A binder for this site on a bacterial DUF503 domain-containing protein faces a mixed chemical problem. The surface is mostly helical, with aromatic and aliphatic side chains lying among polar and positively charged ones. Covering the oily parts means also taking water away from their polar neighbours, which then need new partners.

The target sequence: MVIGAATFELEITDGVTLKDKRQVVRSLLDRLRHQLRVAAAEVDDLNSRQFATIAVVTVSNKDAVVHRTLAYANTLVTSEPRVQVMDFRTEIL

The starting antibody Fv: VH: QVQLVESGGGVVQPGRSLRLSCAASGFTFSDYWMHWVRQTTGKGLEWVAIILLDGSDKYYADSVKGRLTISRDNSKNTLYLQMNSLRVEDTALYYCARSLNTGDSDEFGFDIWGQGTMVTVSS VL: DIQMTQSPSTLSASVGDRVTITCRASQSVEDGLAWYQQKPGKAPNLLIYKASSLQSGVPSRFSGSGSGTEFTLTISSLQPDDFATYYCQQHYLRSTFGQGTRVEIK

Co-folded model of the target and the binder:
């Protein structure tokens, strides 16, 4: 069993309010979950209007599948025009 | 029977537009990532675009970015390619393809292809 | 973007020969490589996925190997039906194909 996690530290580039930030983060989490079939959540900076930290988790019996799925997640998040990715980290558990 | 059928190709002048369609049948269309791939005798197979399950995430080859738009209508089991500002180098046979890969899948590759629709851009 | 380079571009061989085609990626794709066969006037057929997994219905004389940046398609004993063009493909979201290898009768 191979468990992979990715953490994205994001700056929201297109928002004025905490509600605006949460709409962008909800959109990303929903798309990560639906399009890539990963678990995803906001895990830090919950009350920040400007920043968000989101995490993605996936599981497989093969390292290569985990690495590929986390690469897909990175492509999805980095392609979102309403955020800037400040940091991206992965762990294999 | 699992099938993809492309349509909408033709002969057009540079700068014009075409819309390609790909009708899917025999499988749950909304469960699959879908692709367009084009082919010329000079360049072989060239990946054009991918669209994920619900259509909200899309990615393009650099050669077509800003001019071609992939979309899908899951209620009609149909994939589309809107082609604007066509150039002579866009002349190709255009295939739609189903990807085995749906995210966390242990399988991938394009297992079902249509027979293609020809697009010719010439003056 | 990940560049995929096939070699050779054209290969002449006789029935019964062992044929080897190489595909090289500009950065690691791990096992994320597929091989396709295409005959004139037909759509490509998936032969190999995950670098070495044989698609259903593909003859056992076809095999794939490699990981990371270098991959090989092998036909152990070439048959008349195997004269075709072969493509490799890396399968990340922004996928790319190799330039193709045409296998011709000698």
């Amino acid at each position: 069993m191979v468990i992979g996690a990715a953490t994205f530290e994001l700056e929201i580039t297109d928002g004025v309010t905490l509600k605006d930030k949460r709409q962008v983060v909800r959109s990303l989490l929903d798309r990560l979950r639906h399009q890539l079939r990963v678990a995803a959540a906001e895990v830090d900076d919950l009350n920040s209007r400007q920043f968000a930290t989101i995490a993605v988790v996936t599981v497989s019996n093969k390292d290569a599948v985990v690495h590929r799925t986390l690469a897909y997640a990175n492509t999805l998040v980095t392609s979102e025009p309403r955020v800037q990715v400040m940091d991206f980290r992965t762990e294999i558990l | 029977q699992v099938q993809l059928v492309e349509s909408g190709g033709g002969v057009v002048q540079p700068g014009r537009s075409l819309r390609l369609s790909c009708a899917a049948s025999g499988f749950t269309f909304s469960d699959y990532w879908m692709h367009w791939v084009r082919q010329t005798t000079g360049k072989g197979l060239e990946w054009v675009a991918i669209i994920l399950l619900d259509g909200s995430d899309k990615y393009y080859a650099d050669s077509v970015k800003g001019r071609l738009t992939i979309s899908r209508d899951n209620s009609k089991n149909t994939l589309y390619l809107q082609m604007n500002s066509l150039r002579v180098e866009d002349t190709a046979l255009y295939y739609c393809a189903r990807s085995l890969n749906t995210g966390d899948s242990d399988e991938f590759g394009f297992d079902i292809w249509g027979q293609g629709t020809m697009v010719t851009v010439s003056s | 973007d990940i560049q995929m380079t096939q070699s050779p571009s054209t290969l002449s061989a006789s029935v019964g020969d062992r044929v080897t085609i190489t595909c090289r990626a500009s950065q690691s794709v791990e096992d994320g490589l597929a091989w396709y066969q295409q005959k004139p006037g037909k759509a490509p057929n998936l032969l190999i996925y995950k670098a070495s997994s044989l698609q259903s219905g593909v003859p056992s004389r076809f095999s794939g190997s490699g990981s990371g940046t270098e991959f090989t398609l092998t036909i152990s004993s070439l048959q008349p039906d195997d004269f075709a063009t072969y493509y490799c493909q890396q399968h990340y979201l922004r996928s790319t194909f190799g330039q193709g290898t045409r296998v011709e009768i000698k």

Nothing here is measured: the structures and all effects on binding are computed predictions. Binder residues are marked heavy or light and numbered sequentially along each chain, not by an antibody scheme; all other residues are the target's. Each variant is built on the best design so far, called the baseline.

## Variant 1: heavy D106Q

Q: Might the heavy D106Q variant be expected to bind the target more poorly?

A: No; binding should be similar. In CDR-H3, heavy D106 forms a salt bridge with target K62, whereas the neutral glutamine rests against V65. The new packing may offset the lost charge pair. The starting design remains the baseline.

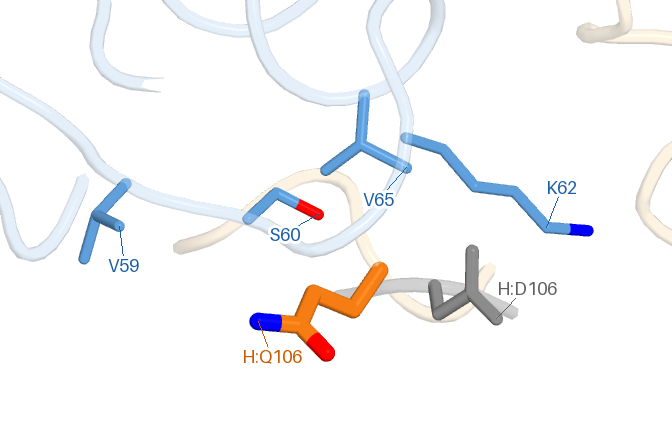
Heavy D106Q near target K62 and V65, with the old side chain gray, the new one orange and target residues blue. These views use one predicted model apiece and draw its polar contacts as dashes; a bond that most other predictions lack is treated as absent in the text.

## Variant 2: heavy D54Y and S56R

Q: Would heavy D54Y with heavy S56R leave predicted binding any different from the baseline's?

A: Yes, far weaker. Both original CDR-H2 residues hydrogen-bond to target Q35, and heavy D54 also touches H34. The variant cannot be placed reliably on the target. Bulky replacements probably disrupt this compact polar network, and arginine adds positive charge near target R31. Neither change is kept.

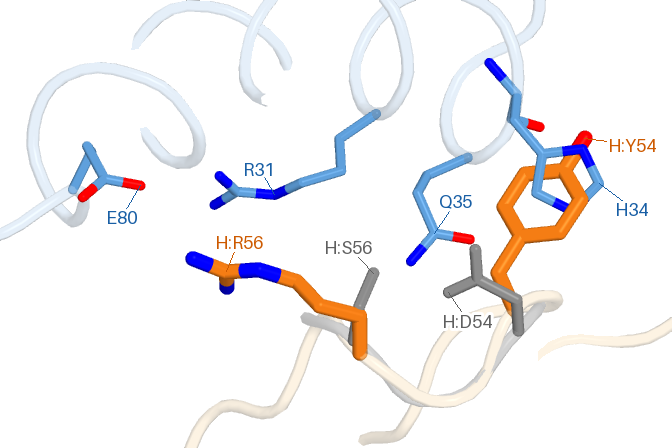
Heavy D54Y and S56R overlaid on the earlier pose, near target R31, H34 and Q35.

## Variant 3: light V29D

Q: If the binder carried light V29D, would its modelled binding get stronger?

A: No, it is predicted to weaken sharply instead. Light V29, in CDR-L1, has no consistent target contact, and the variant has no dependable pose, so contacts do not explain the loss. Exchanging an oily side chain for a charged one may alter the loop's shape. The baseline stands.

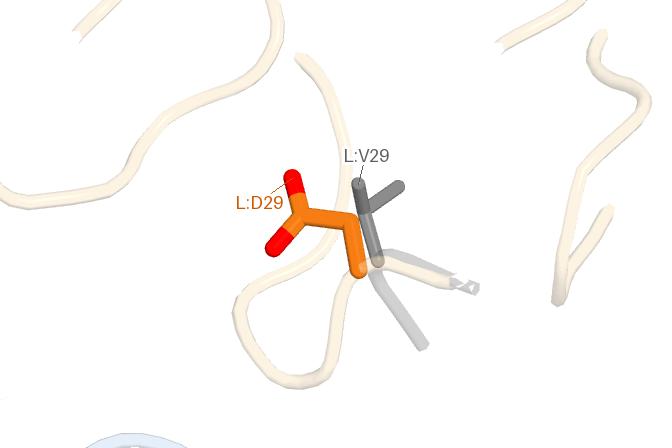
Light V29D overlaid on the earlier pose, with no target residue close enough to draw.

## Variant 4: heavy N101D

Q: Is predicted binding enhanced by the heavy N101D variant?

A: No, it is greatly diminished in the model. Heavy N101 in CDR-H3 hydrogen-bonds to target Y72; with aspartate, no convincing complex emerges. The two side chains are nearly the same size, which suggests that the negative charge is the difficulty. Asparagine stays.

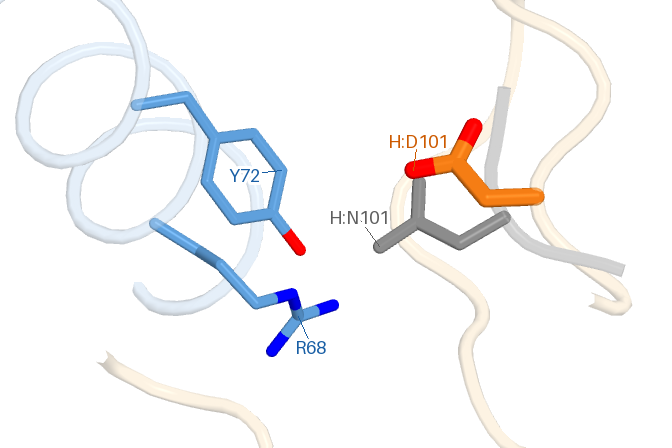
Heavy N101D overlaid on the earlier pose, near target R68 and Y72.

## Variant 5: heavy T102P, light H91M

Q: Assume heavy T102P and light H91M are introduced. Is binding predicted to drop?

A: No, it is predicted to rise. Heavy T102 in CDR-H3 only grazes target R37, while proline lies against Y72. Light H91 in CDR-L3 just brushes R68 and Y72, while the methionine residue makes a backbone hydrogen bond to Y72. Proline rings often sit well on aromatic faces, but either change could supply the gain. Both enter the baseline.

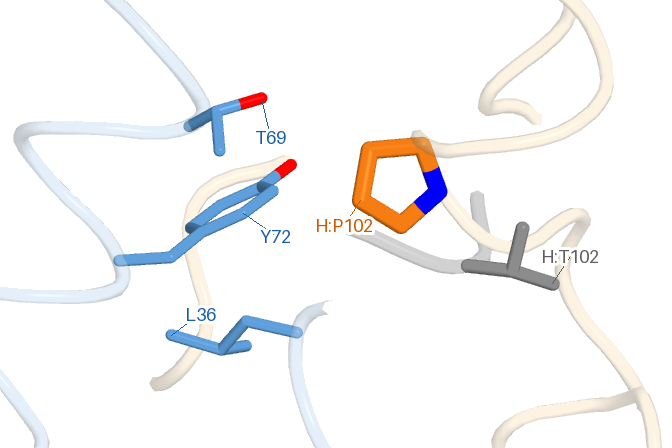
Heavy T102P near target L36, T69 and Y72, with the old binder overlaid on the new pose.

## Variant 6: heavy W33G and S56P

Q: Might heavy W33G with heavy S56P be expected to give poorer binding?

A: Yes, much poorer binding is expected. Heavy W33 in CDR-H1 covers target L36 and Y72, and heavy S56 hydrogen-bonds to Q35. The variant's placement is uncertain. Glycine leaves no side chain for packing, and proline removes a hydroxyl while constraining the backbone; either could hurt. Both are discarded.

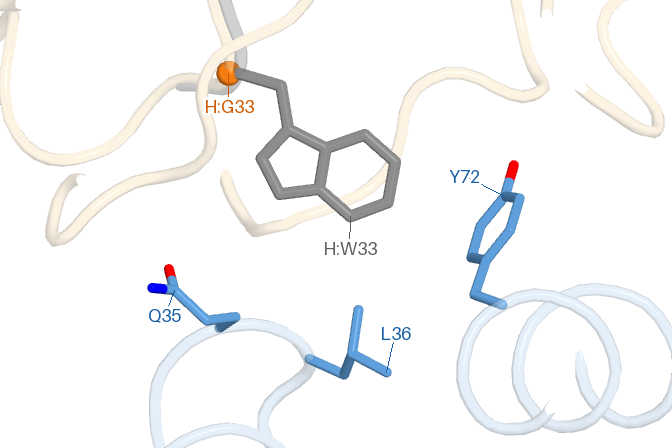
Heavy W33G overlaid on the earlier pose, near target Q35, L36 and Y72.

## Variant 7: heavy L52I, light Y92K

Q: Would heavy L52I and light Y92K make any difference to modelled binding?

A: Yes, the variant is predicted to bind far more weakly. Heavy L52 in CDR-H2 leans on target Q35, and light Y92 in CDR-L3 on R68 and A71. No reliable pose shows the new contacts. Lysine beside target R68 may be repelled, though isoleucine's different branching could also matter. The baseline is unchanged.

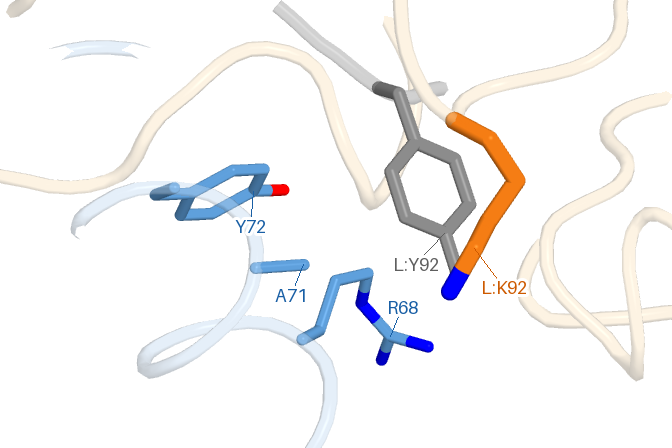
Light Y92K overlaid on the earlier pose, near target R68, A71 and Y72.

## Variant 8: heavy Y59I, light L93Q

Q: If the binder carried heavy Y59I and light L93Q, would predicted binding get stronger?

A: No, it is expected to weaken greatly. Heavy Y59 in CDR-H2 meets target T75, and light L93 in CDR-L3 meets Y72 and T75. The variant finds no well-defined position. Losing an aromatic ring and making a leucine polar plausibly strips nonpolar cover from this helix. Neither change carries forward.

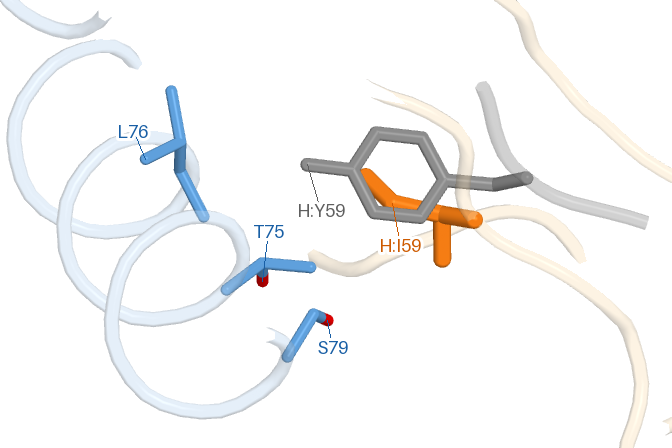
Heavy Y59I near target T75, L76 and S79.

## Variant 9: heavy W33L, L53F and P102Y

Q: Is computed binding enhanced by heavy W33L, L53F and P102Y together?

A: No, it is predicted to be severely diminished. In the baseline, heavy W33 touches target L36 and Y72, heavy P102 touches Y72, and heavy L53 holds Q35 through packing and a backbone hydrogen bond. Two new aromatic rings may crowd the interface, but without a trustworthy pose no single change can be blamed. The set is dropped.

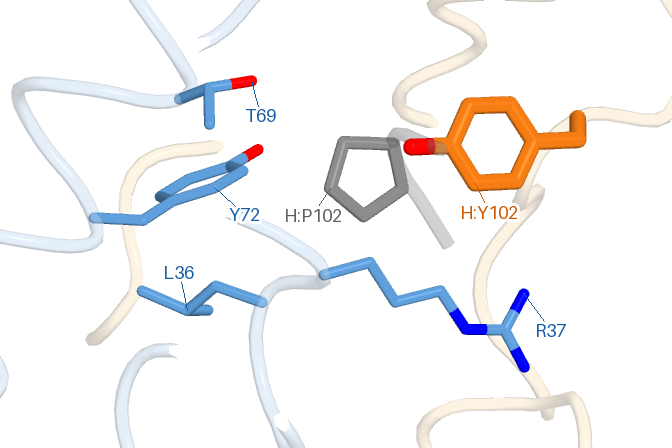
Heavy P102Y overlaid on the earlier pose, near target L36, R37, T69 and Y72.

## Variant 10: heavy N101P

Q: Assume heavy N101P is introduced. Is binding predicted to drop?

A: No, it is predicted to rise. In this baseline, heavy N101 no longer bonds to target Y72 and only skims R37. Proline packs against R37, and neighbouring heavy P102 gains contact with T69. Consecutive prolines probably stiffen CDR-H3 in a shape that suits the site. This change comes alone, so it earns the credit, and it joins the baseline.

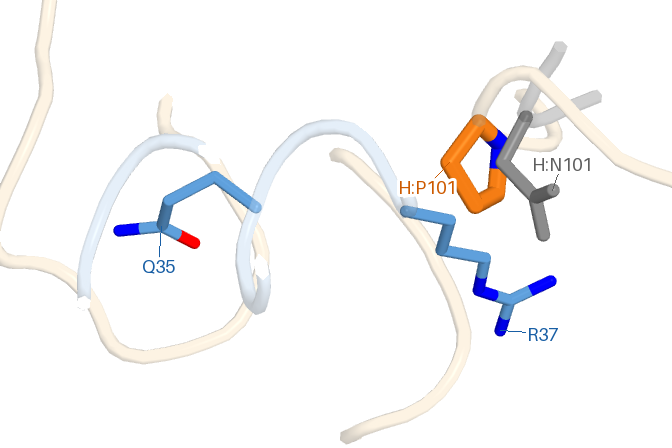
Heavy N101P near target Q35 and R37.

## Variant 11: heavy P102F, light Y92L

Q: Might the variant with heavy P102F and light Y92L be expected to bind more poorly?

A: Yes, poorer binding is expected. At heavy 102, phenylalanine keeps target Y72 but trades T69 for R68. At light 92, leucine touches Y72 instead of R68 and A71. Heavy P101 also loses R37, and heavy L53 loses H34. These wider losses suggest a shifted fit, perhaps from loosening the proline pair. The baseline holds.

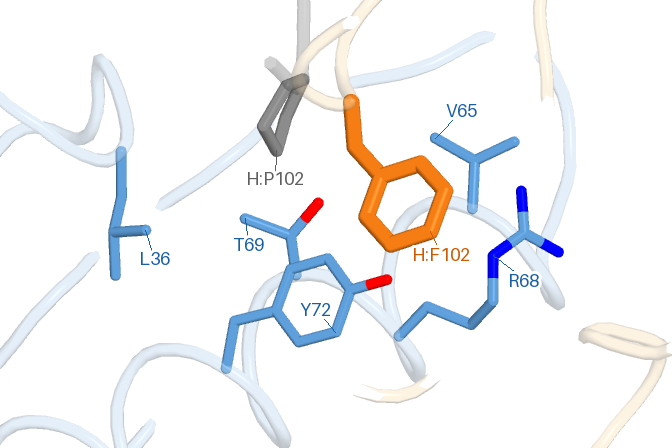
Heavy P102F near target R68, T69 and Y72.

## Variant 12: light V29D

Q: Would light V29D, made on the present baseline, leave predicted binding any different?

A: Yes, it is predicted to be weaker. Where valine has no lasting contact, aspartate forms a salt bridge with target R68. However, light D31 loses its own bridge to R68, and heavy P101 loses R37. Heavy D57, D106 and F108 gain packing on Q35, K62 and V65 respectively, and light K50 no longer sits near the like-charged K62, but these apparently do not compensate. One bridge merely replaces another, and the change is not kept.

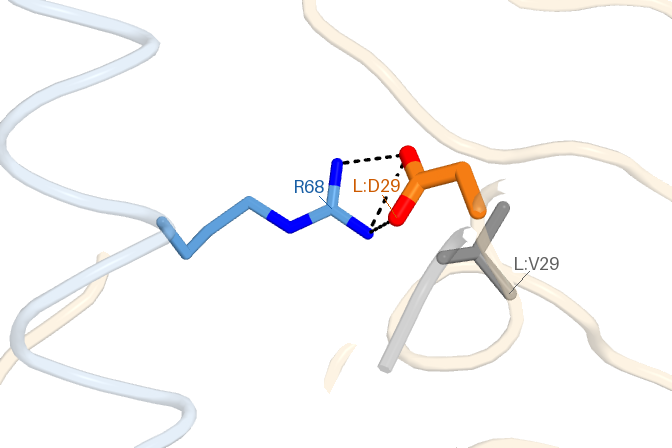
Light V29D beside target R68.

## Variant 13: heavy W33L and G103F, light V29D

Q: If the binder carried heavy W33L, heavy G103F and light V29D, would modelled binding get stronger?

A: Yes, it is predicted to strengthen. Heavy G103 in CDR-H3 has no stable contact, whereas phenylalanine lies against target L36 and R37 and makes a backbone hydrogen bond to T69. Heavy W33 packs against L36 and Y72 and bonds to the Q35 backbone; leucine only grazes Y72. Light D29 again pairs with R68.

Heavy P102, D106 and F108 add packing on R68, K62 and A64 respectively, while CDR-H2 loses some on H34 and Q35. The new ring plausibly takes over tryptophan's job at target L36, with leucine making room. Light V29D is unfavourable alone, which points toward the heavy changes without separating them. All three enter the baseline.

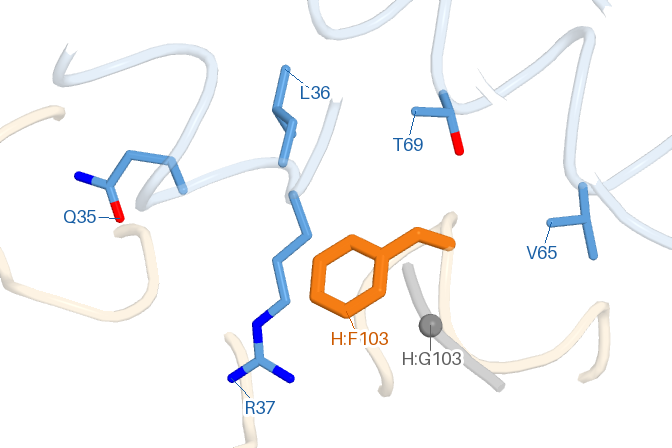
Heavy G103F near target L36, R37 and T69.

## Variant 14: heavy G55A, light D31N

Q: Is predicted binding enhanced by heavy G55A with light D31N?

A: No, it is essentially unaltered in the model. Heavy 55 in CDR-H2 loses a faint touch on target Q35, and light 31 in CDR-L1 stays against A64. The heavy D54 backbone and heavy S56 lose hydrogen bonds to Q35, and light D29 loses its bridge to R68. The contacts do not explain why this costs so little. The baseline remains.

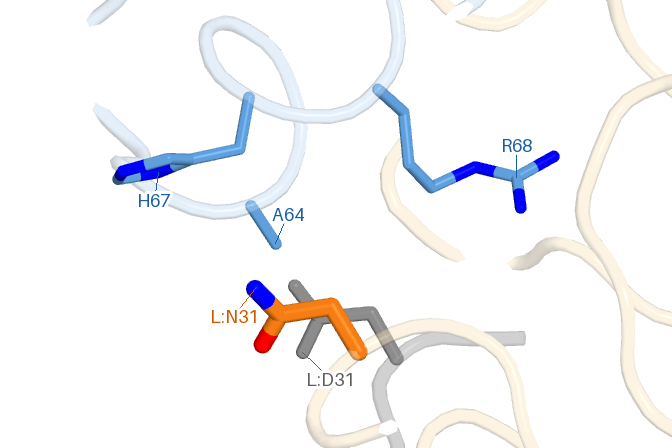
Light D31N near target A64, H67 and R68.

## Variant 15: heavy L53Y and G55T

Q: Assume heavy L53Y and G55T are introduced. Is binding predicted to drop?

A: Yes, it is predicted to drop steeply. Heavy L53 makes a backbone hydrogen bond to target Q35, which heavy G55 only brushes. The variant has no credible bound arrangement. A larger ring and a branched residue in place of glycine may distort the CDR-H2 turn. Both are set aside.

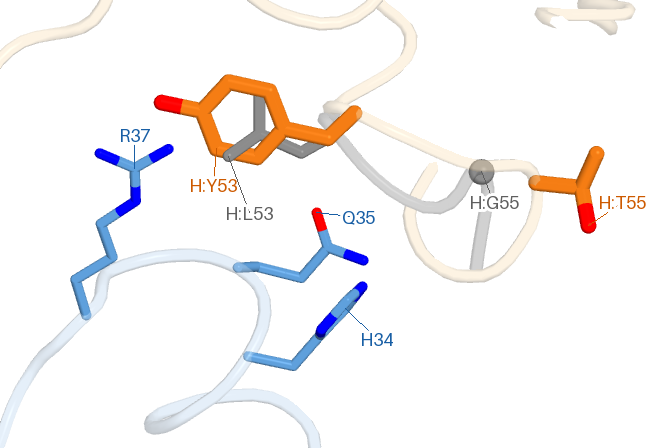
Heavy L53Y and G55T near target H34, Q35 and R37.

## Variant 16: heavy L52T and F103Y, light G32D

Q: Might heavy L52T, heavy F103Y and light G32D be expected to give poorer binding?

A: Yes, far poorer binding is expected. Heavy L52 rests on target Q35, heavy F103 engages L36, R37 and T69, and light G32 in CDR-L1 scarcely reaches R68. The new contacts cannot be assigned with confidence. Reduced packing, a buried tyrosine hydroxyl or crowding where glycine sat could each contribute. None is kept.

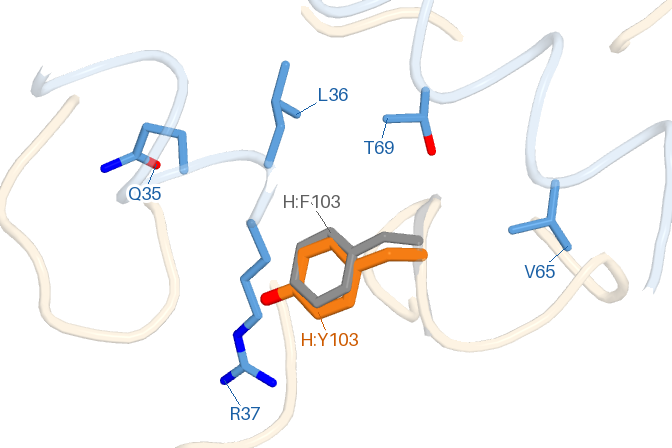
Heavy F103Y near target L36, R37 and T69.

## What this target wants

The best design is variant 13, predicted to bind far better than the start. It carries heavy W33L, N101P, T102P and G103F, with light V29D and H91M.

Its sequence: VH: QVQLVESGGGVVQPGRSLRLSCAASGFTFSDYLMHWVRQTTGKGLEWVAIILLDGSDKYYADSVKGRLTISRDNSKNTLYLQMNSLRVEDTALYYCARSLPPFDSDEFGFDIWGQGTMVTVSS VL: DIQMTQSPSTLSASVGDRVTITCRASQSDEDGLAWYQQKPGKAPNLLIYKASSLQSGVPSRFSGSGSGTEFTLTISSLQPDDFATYYCQQMYLRSTFGQGTRVEIK

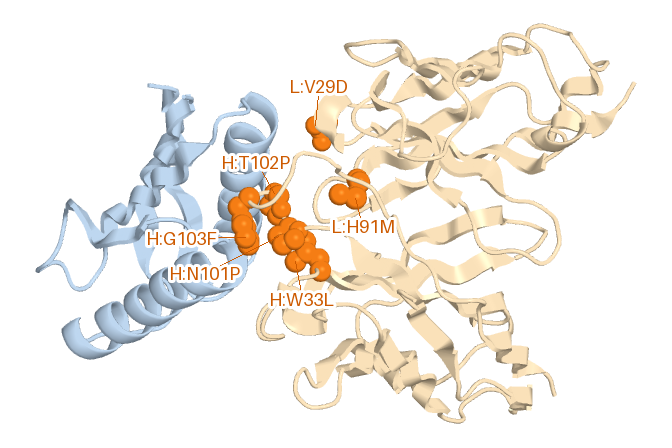
The whole final complex, with the target pale blue, the binder pale orange and side chains that differ from the start as orange spheres.

The predictions favor a firm, nonpolar CDR-H3: prolines at heavy 101 and 102, the second against target R68, T69 and Y72, and phenylalanines at heavy 103, over L36 and R37, and heavy 108, over A64 and R68. Heavy Y59, light Y92 and light L93 extend aromatic and aliphatic cover along the helix from A71 to S79, and light M91 adds a backbone hydrogen bond to R68.

Around target Q35, they favor small polar side chains at heavy 54, 56 and 57, beside leucines at heavy 52 and 53. Aspartates at heavy 57, heavy 106 and light 29 pair with R31, K62 and R68, although the last two bridges appear dispensable.

They disfavor negative charge at heavy 101 and light V29D on its own. Judging from combined changes, and so less certainly, they also disfavor added bulk in the CDR-H2 turn, aromatic rings at heavy 102, and more polar replacements at light 92, light 93 or heavy 103.